# Mutating a minibinder against a Campylobacterales CSD domain-containing protein

The target was a CSD domain-containing protein from Campylobacterales.

Target sequence: MSELKQGIVKFFNDSKGFGFIIPSEGGEELFVYRRNINKNEIGLRTLSNNQEVEFEIEENDRGLVAVNVTPK

Starting binder sequence: SINFILLRRMRKYLKRDYQSEIAQLVRNLRERAQYIKRMEPLGSPDIEEDKEETLEVSQILLVVLEEFNAESPSEIISELISIIEEVIEILQN

Backbone model:
Amino acid sequence: MSELKQGIVKFFNDSKGFGFIIPSEGGEELFVYRRNINKNEIGLRTLSNNQEVEFEIEENDRGLVAVNVTPK
Amino acid sequence: SINFILLRRMRKYLKRDYQSEIAQLVRNLRERAQYIKRMEPLGSPDIEEDKEETLEVSQILLVVLEEFNAESPSEIISELISIIEEVIEILQN
């Protein structure tokens, strides 16, 4: 089981489907793509600014990415 | 076919929400639809998935807004219905 992290959405551009998350533990901000966001209660994969989220971290050659992102 | 679970969730959501938040949701869906339409020629699987999601949510939102407006007529809700009809038209053409 991957370690579950928590954080706050810095911003999310819903048109383009990307944003950044500020992890609660500190460290680098994490890029988030819509495809890695779970659907909210009305069926949208989207996030609001300053929203609390849970997620897992992946690293690629371009940086740290949040995956399996769940709005709280 | 209509997703009844989502329909019930949308009814509950709109009963809890303020008009300005509903209006912002509708405007966000339109902006998303316009972006999807511009990017559609690229053939990305991500754009196709976004299109399917946006269309389903918009169709369900339209049903619920029409129910709400029929029960308690509102010029603001009528305007939002018109915008959602635009969203659906954009995505289906």

All structures and binding changes here were computed predictions, not laboratory measurements.

## Contacts around the target's S15 and R34

The first variant combined R32H and Y35F in binder helix 2. R32 had formed a salt bridge with the target's D14, lain against its like-charged R34 and hydrogen-bonded to its R45 backbone, while Y35 rested on the target's S15 and K16. In the model, the pair appeared to impair binding severely. No reliable pose emerged. Histidine probably lacked arginine's reach and charge, though the missing tyrosine hydroxyl could also have mattered.

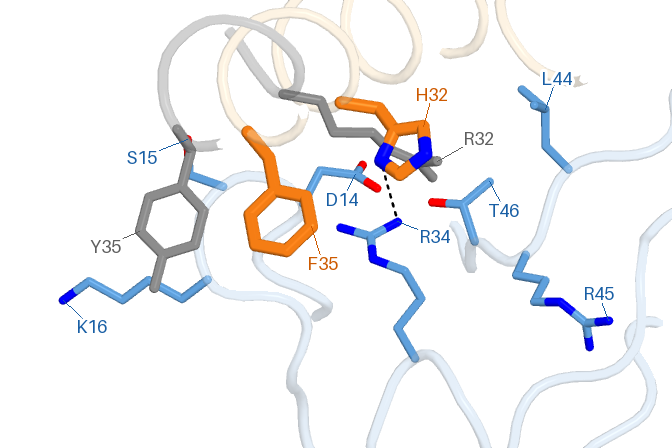
R32H and Y35F near target D14, S15, K16, R34 and R45, with old side chains gray, new ones orange and target residues blue. The close-ups each come from a single predicted structure, whose polar contacts are dashed; the discussion ignores those that don't recur across predictions.

E49P and D50Y replaced two helix 3 acids that had paired with the target's R45 and R34, respectively. Expected binding was much weaker than the parent sequence's. Y50 hydrogen-bonded to the target's R34 and its D14 and S15 backbone, but P49 made no lasting contact, and binder D46 lost its salt bridge to target R35. Lost charge pairing and a helix-distorting proline were both plausible causes.

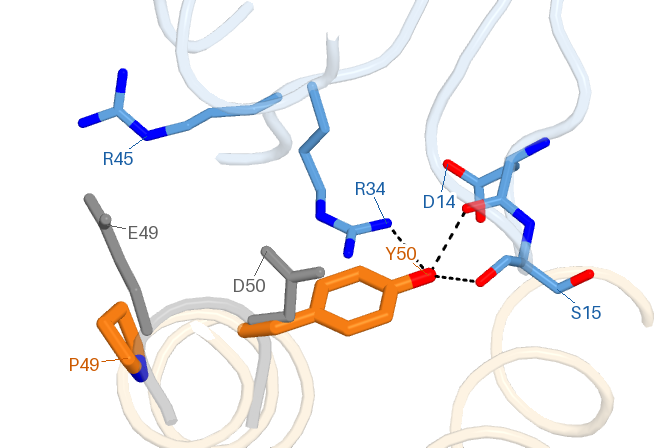
D50Y and E49P with target D14, S15, R34 and R45.

## The target's E41–R45 loop and its neighbors

R9V in helix 1 and L29F in helix 2 changed residues lying against the target's E41 and L44, respectively. Relative to the parent sequence, predicted binding deteriorated sharply. V9 touched the target's E41 and I42, and F29 still met its L44, but binder L25, R32 and V57 each lost a contact with this loop. The bulkier ring may have displaced it.

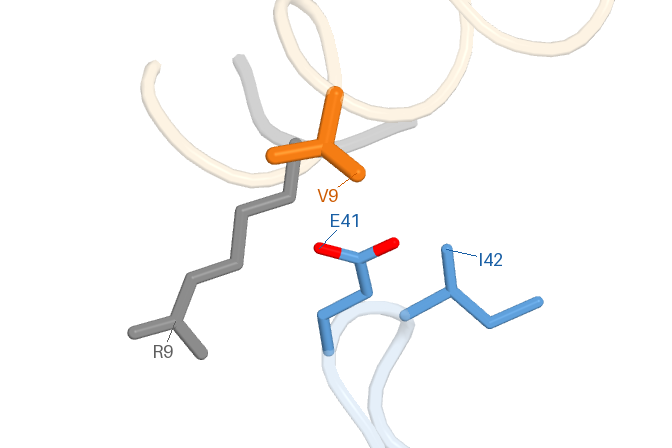
R9V beside target E41 and I42.

Y13W and L29A came next, at binder positions that had covered the target's I42 and L44. The variant was predicted to underperform the parent sequence badly. It could not be placed with confidence. Enlarging one side chain while shrinking the other may have spoiled the fit around these hydrophobic residues.

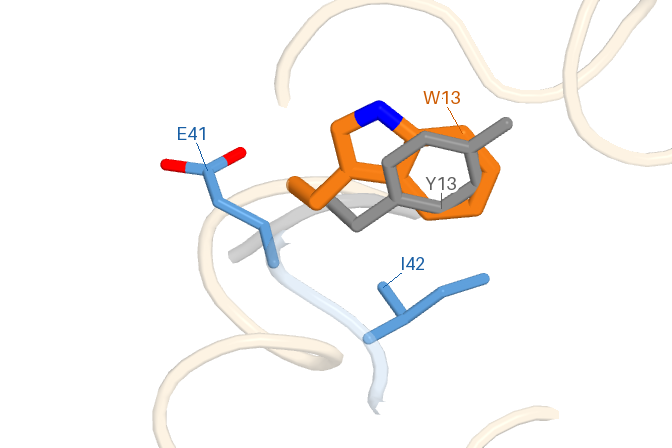
Y13W beside target E41 and I42.

Y35T was paired with E53Q. Binder Y35 had contacted the target's S15 and K16, while E53, in helix 3, lay against the target's L44 and R45, holding R45 by both a salt bridge and a backbone hydrogen bond. Computed affinity was far lower than the parent sequence's. T35 reached only S15, and Q53 kept the hydrogen bond without the salt bridge. Reduced coverage and lost charge could both have contributed.

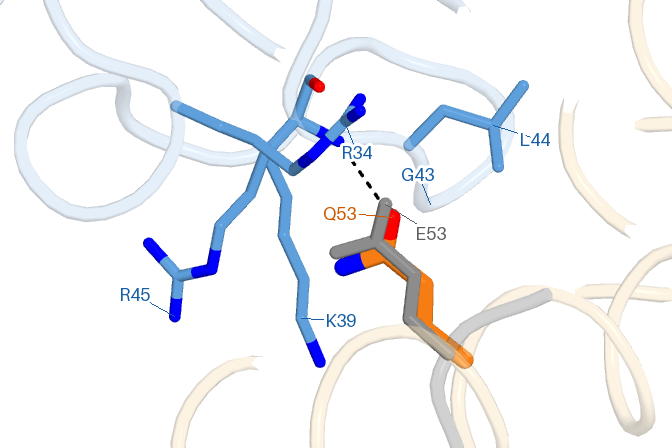
E53Q among target R34, K39, G43, L44 and R45.

D50T and E53D altered the binder acids paired with the target's R34 and R45. The prediction was that this variant would bind less tightly than the parent sequence. T50 only leaned on R34, while D53 traded its contacts for a salt bridge with target K39. Binder R9, L29 and V57 also lost contacts. Aspartate seemed too short to do glutamate's job, although its charge found another partner.

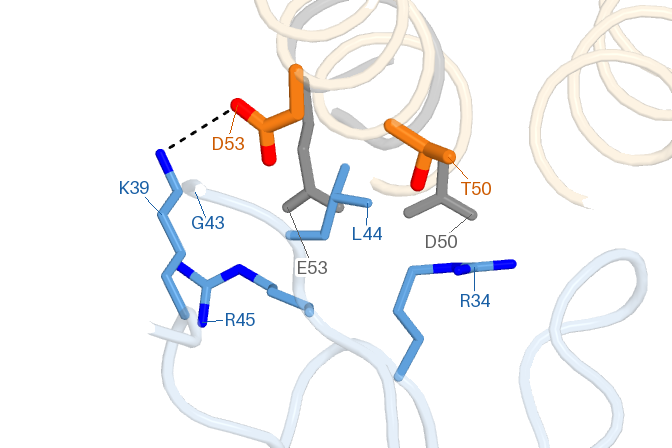
E53D and D50T with target R34, K39, L44 and R45.

Y13N and R32W replaced the binder's ring over target I42 and its arginine bridging target D14 and the R45 backbone. Modeled together, they appeared to damage binding heavily. There was no trustworthy pose, but asparagine would offer little hydrophobic cover, and tryptophan could not form a salt bridge.

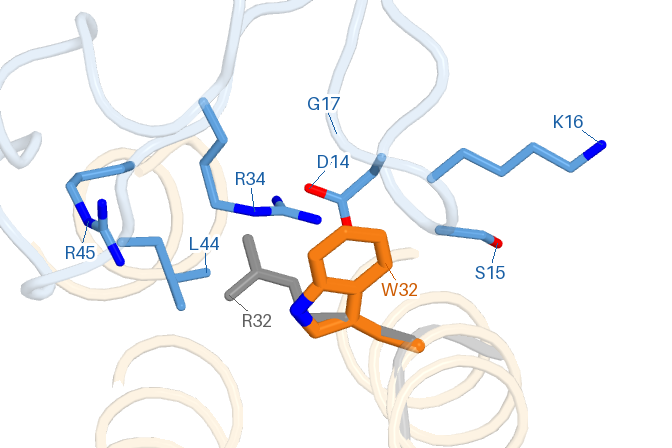
R32W, with the variant laid onto the earlier design's pose, near target D14, R34 and R45.

E53Q returned alongside R9S, at the binder's contacts with target L44 and R45 and with target E41, respectively. Expected binding fell far below the parent sequence's. S9 only grazed E41, while Q53 retained the packing and backbone hydrogen bond but no salt bridge. Both E53Q variants thus pointed toward a need for charge, though neither isolated it.

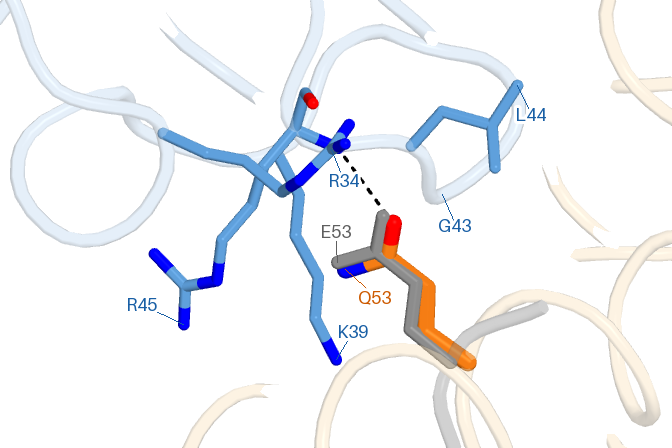
E53Q with target G43, L44 and R45.

E31K changed a helix 2 residue that skimmed the target's S15, and E53A removed the acid holding the target's R45. Predicted binding worsened greatly against the parent sequence. K31 remained peripheral, A53 made no steady contact, and binder L29 and V57 lost touch with target L44 and G43, respectively. Truncating E53 was the likelier cause.

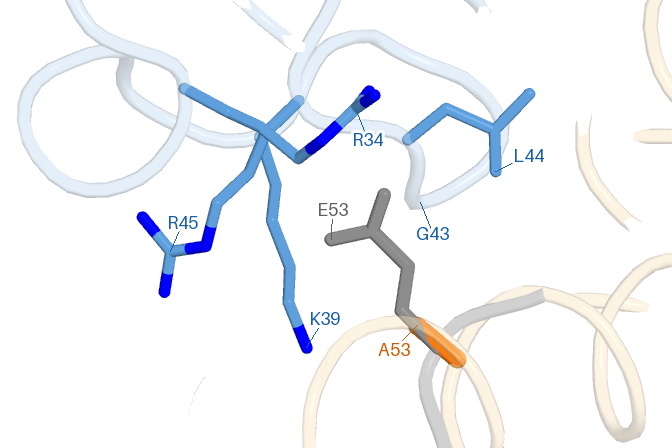
E53A near target G43, L44 and R45.

R9E and V57I altered the binder's contact with target E41 and a helix 3 valine seated on target G43 and L44. In the prediction, this variant underperformed the parent sequence. E9 only brushed the target's E41 and I42. I57 kept valine's partners, but binder L6 and L29 lost their hydrophobic contacts. Charge repulsion or crowding by the extra carbon might have shifted the loop.

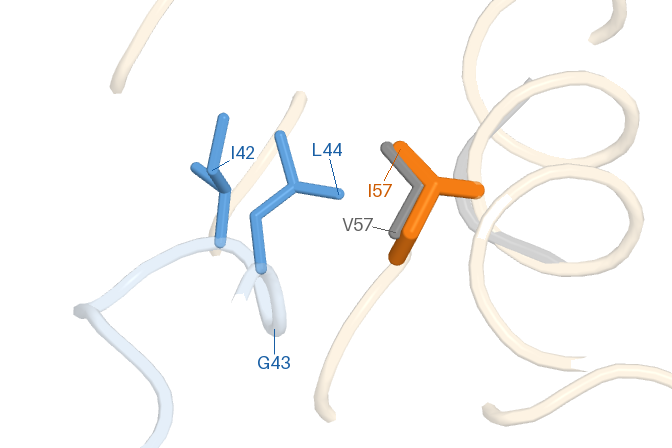
V57I against target I42, G43 and L44.

## The edges near the target's D14 and E41

N28E and E31N changed helix 2 residues that had only slight contact with the target's D14 and S15, respectively. Modeled affinity was lower than that of the parent sequence. N31 stayed marginal, while E28 put a negative charge close to D14, making repulsion a reasonable explanation.

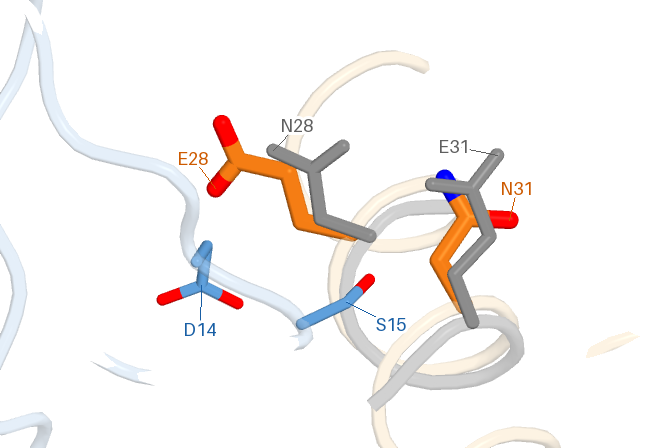
N28E and E31N beside target D14 and S15.

R9N and N28M replaced the binder arginine resting on target E41 and the asparagine skimming target D14. This variant was predicted to bind more tightly than the parent sequence. N9 kept the packing and added a hydrogen bond to the E41 backbone, while M28 settled against D14 without bringing a like charge. Either could have supplied the gain. Both mutations were carried forward into the new parent sequence.

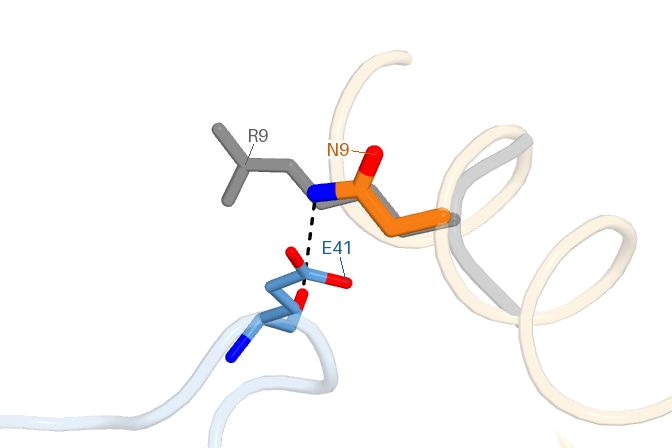
R9N beside target E41.

## Hydrophobic packing around the target's I42 and L44

L42E changed a binder helix 2 residue with no regular target contact, and V57I again enlarged the valine on target G43 and L44. The modeled pair appeared to impair binding. E42 stayed off the target and I57 kept its contacts, but binder L6 left target I42, and N9 stopped packing on target E41. L6 had lost that contact in both V57I variants, hinting that isoleucine fitted less well.

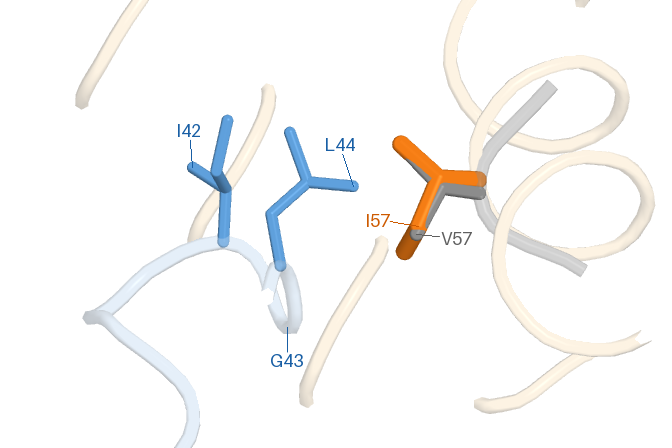
V57I with target I42, G43 and L44.

M10R and D50S replaced a helix 1 methionine on target I42 and the aspartate paired with target R34. Expected binding was weaker than the parent sequence's. R10 scarcely reached target E41, S50 scarcely reached R34, and binder N9 lost its hold on E41. The variant probably suffered from giving up both hydrophobic cover and a salt bridge.

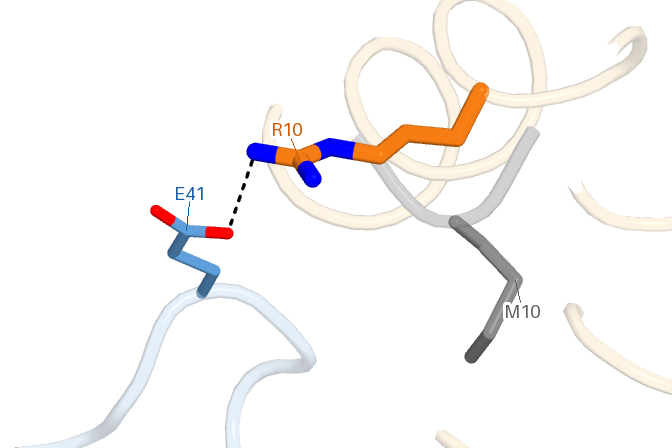
M10R near target E41, with the old binder laid onto the new pose.

L25Y changed a helix 2 leucine on target I42, and E49L replaced an acid that by then only grazed target R45. Predicted binding persisted roughly unchanged. Y25 touched the target's I42 and L44 and hydrogen-bonded to its N40, binder M28 reached target T46, and L49 made no stable contact. Gains and losses may have canceled, or both may have been minor. Neither mutation was kept.

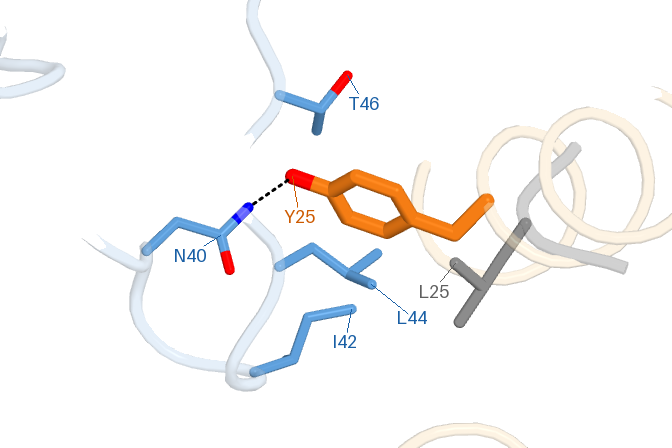
L25Y among target N40, I42, L44 and T46.

## Helix 3 and the surroundings of the target's R45

E31Q and E53K changed the binder's light contact with target S15 and its salt bridge to target R45. The variant was predicted to fall far short of the parent sequence. No dependable pose was found. Lysine would have put a positive charge beside R45, making it the stronger suspect.

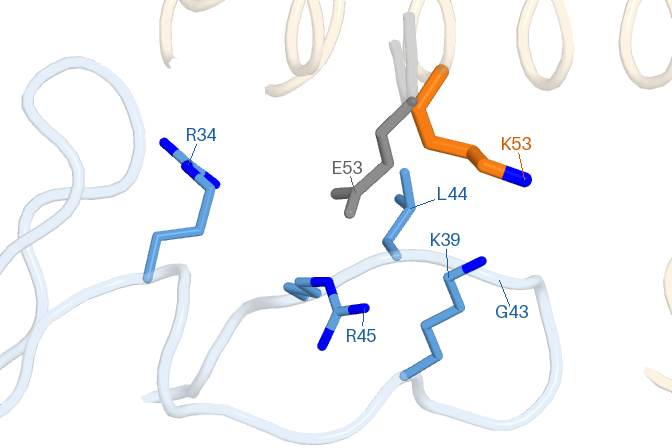
E53K near target R34, K39 and R45.

R32E and E53S replaced both binder residues that hydrogen-bonded to the target's R45 backbone and formed salt bridges with its D14 and R45, respectively. Computed affinity was much lower than the parent sequence's. The binder's placement was uncertain, but E32 would presumably repel D14, and serine lacked glutamate's length and charge.

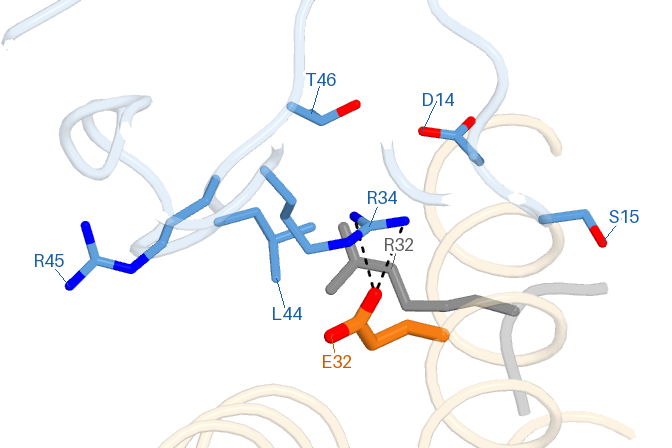
R32E near target D14, R34 and R45.

L6E and E53L exchanged chemistries: L6, in helix 1, had lain on the target's I42 and G43, while E53 held the target's R45. The model suggested much looser binding than for the parent sequence. Again no pose was convincing. An acid against a hydrophobic residue and a leucine against an arginine were both likely mismatches.

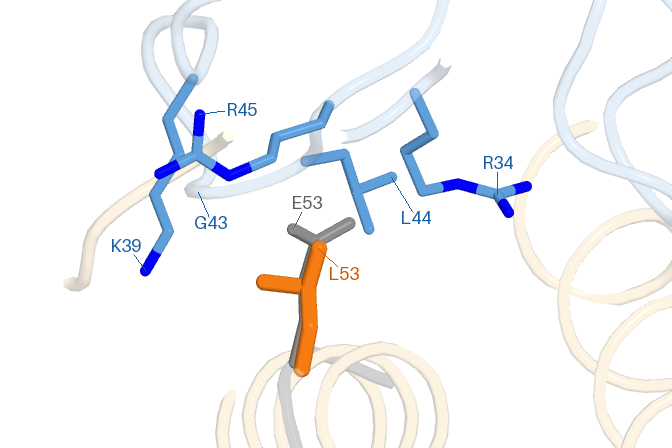
E53L, with the variant laid onto the earlier design's pose, near target L44 and R45.

E56Q and I60N changed two helix 3 residues without steady target contacts. As modeled, they appeared to enhance binding over the parent sequence. Neither new side chain engaged the target consistently, but binder E49 now packed against target R45 and D50 gained a salt bridge to it, while L25 lost contact with target I42. A small repositioning may have helped, though the contacts did not explain how the mutations caused it. Both were kept.

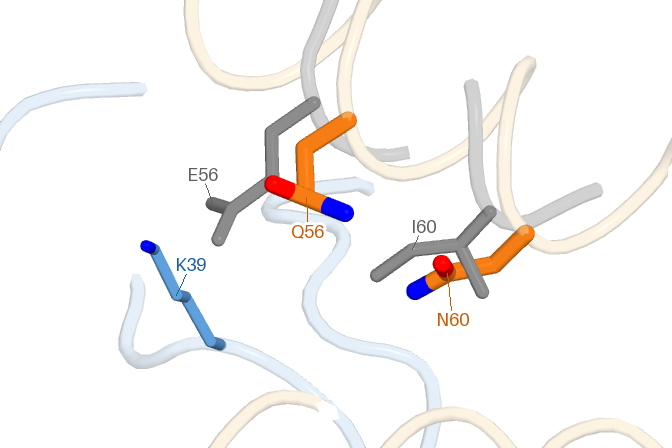
E56Q and I60N with target K39.

## What the predictions favored

The best design overall carried R9N, N28M, E56Q and I60N. It had a confidently modeled interface and was predicted to bind better than the starting binder.

Final binder sequence: SINFILLRNMRKYLKRDYQSEIAQLVRMLRERAQYIKRMEPLGSPDIEEDKEETLQVSQNLLVVLEEFNAESPSEIISELISIIEEVIEILQN

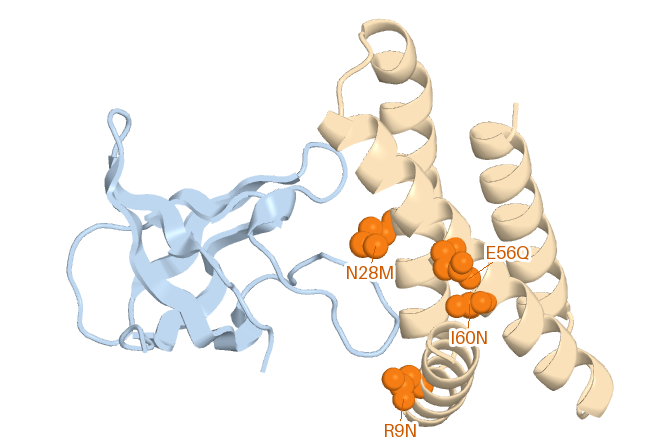
The final complex, with the target pale blue, the binder pale orange and side chains differing from the start shown as orange spheres.

Mutations always came in pairs, so individual preferences remained inferences. The predictions most consistently favored glutamate at binder position 53, long and charged enough to hold the target's R45 by side chain and backbone. They also favored arginine at 32 for target D14 and aspartate at 50 for target R34 and R45. Binder E49 added a salt bridge to R45 but seemed more replaceable, and R16 paired with target E41.

Around the target's I42, G43 and L44, the models favored close hydrophobic cover from binder L6, M10, Y13 and V57, with leucine retained at 29. At the edges, they favored binder Y35 over target S15 and K16, asparagine at 9 for the E41 backbone and uncharged methionine at 28 against D14.

Changes to avoid, by these predictions, were acids facing the target's D14, charges in the binder's hydrophobic patch, proline at 49, a larger residue at 57, and neutralizing, shortening or reversing the acid at 53.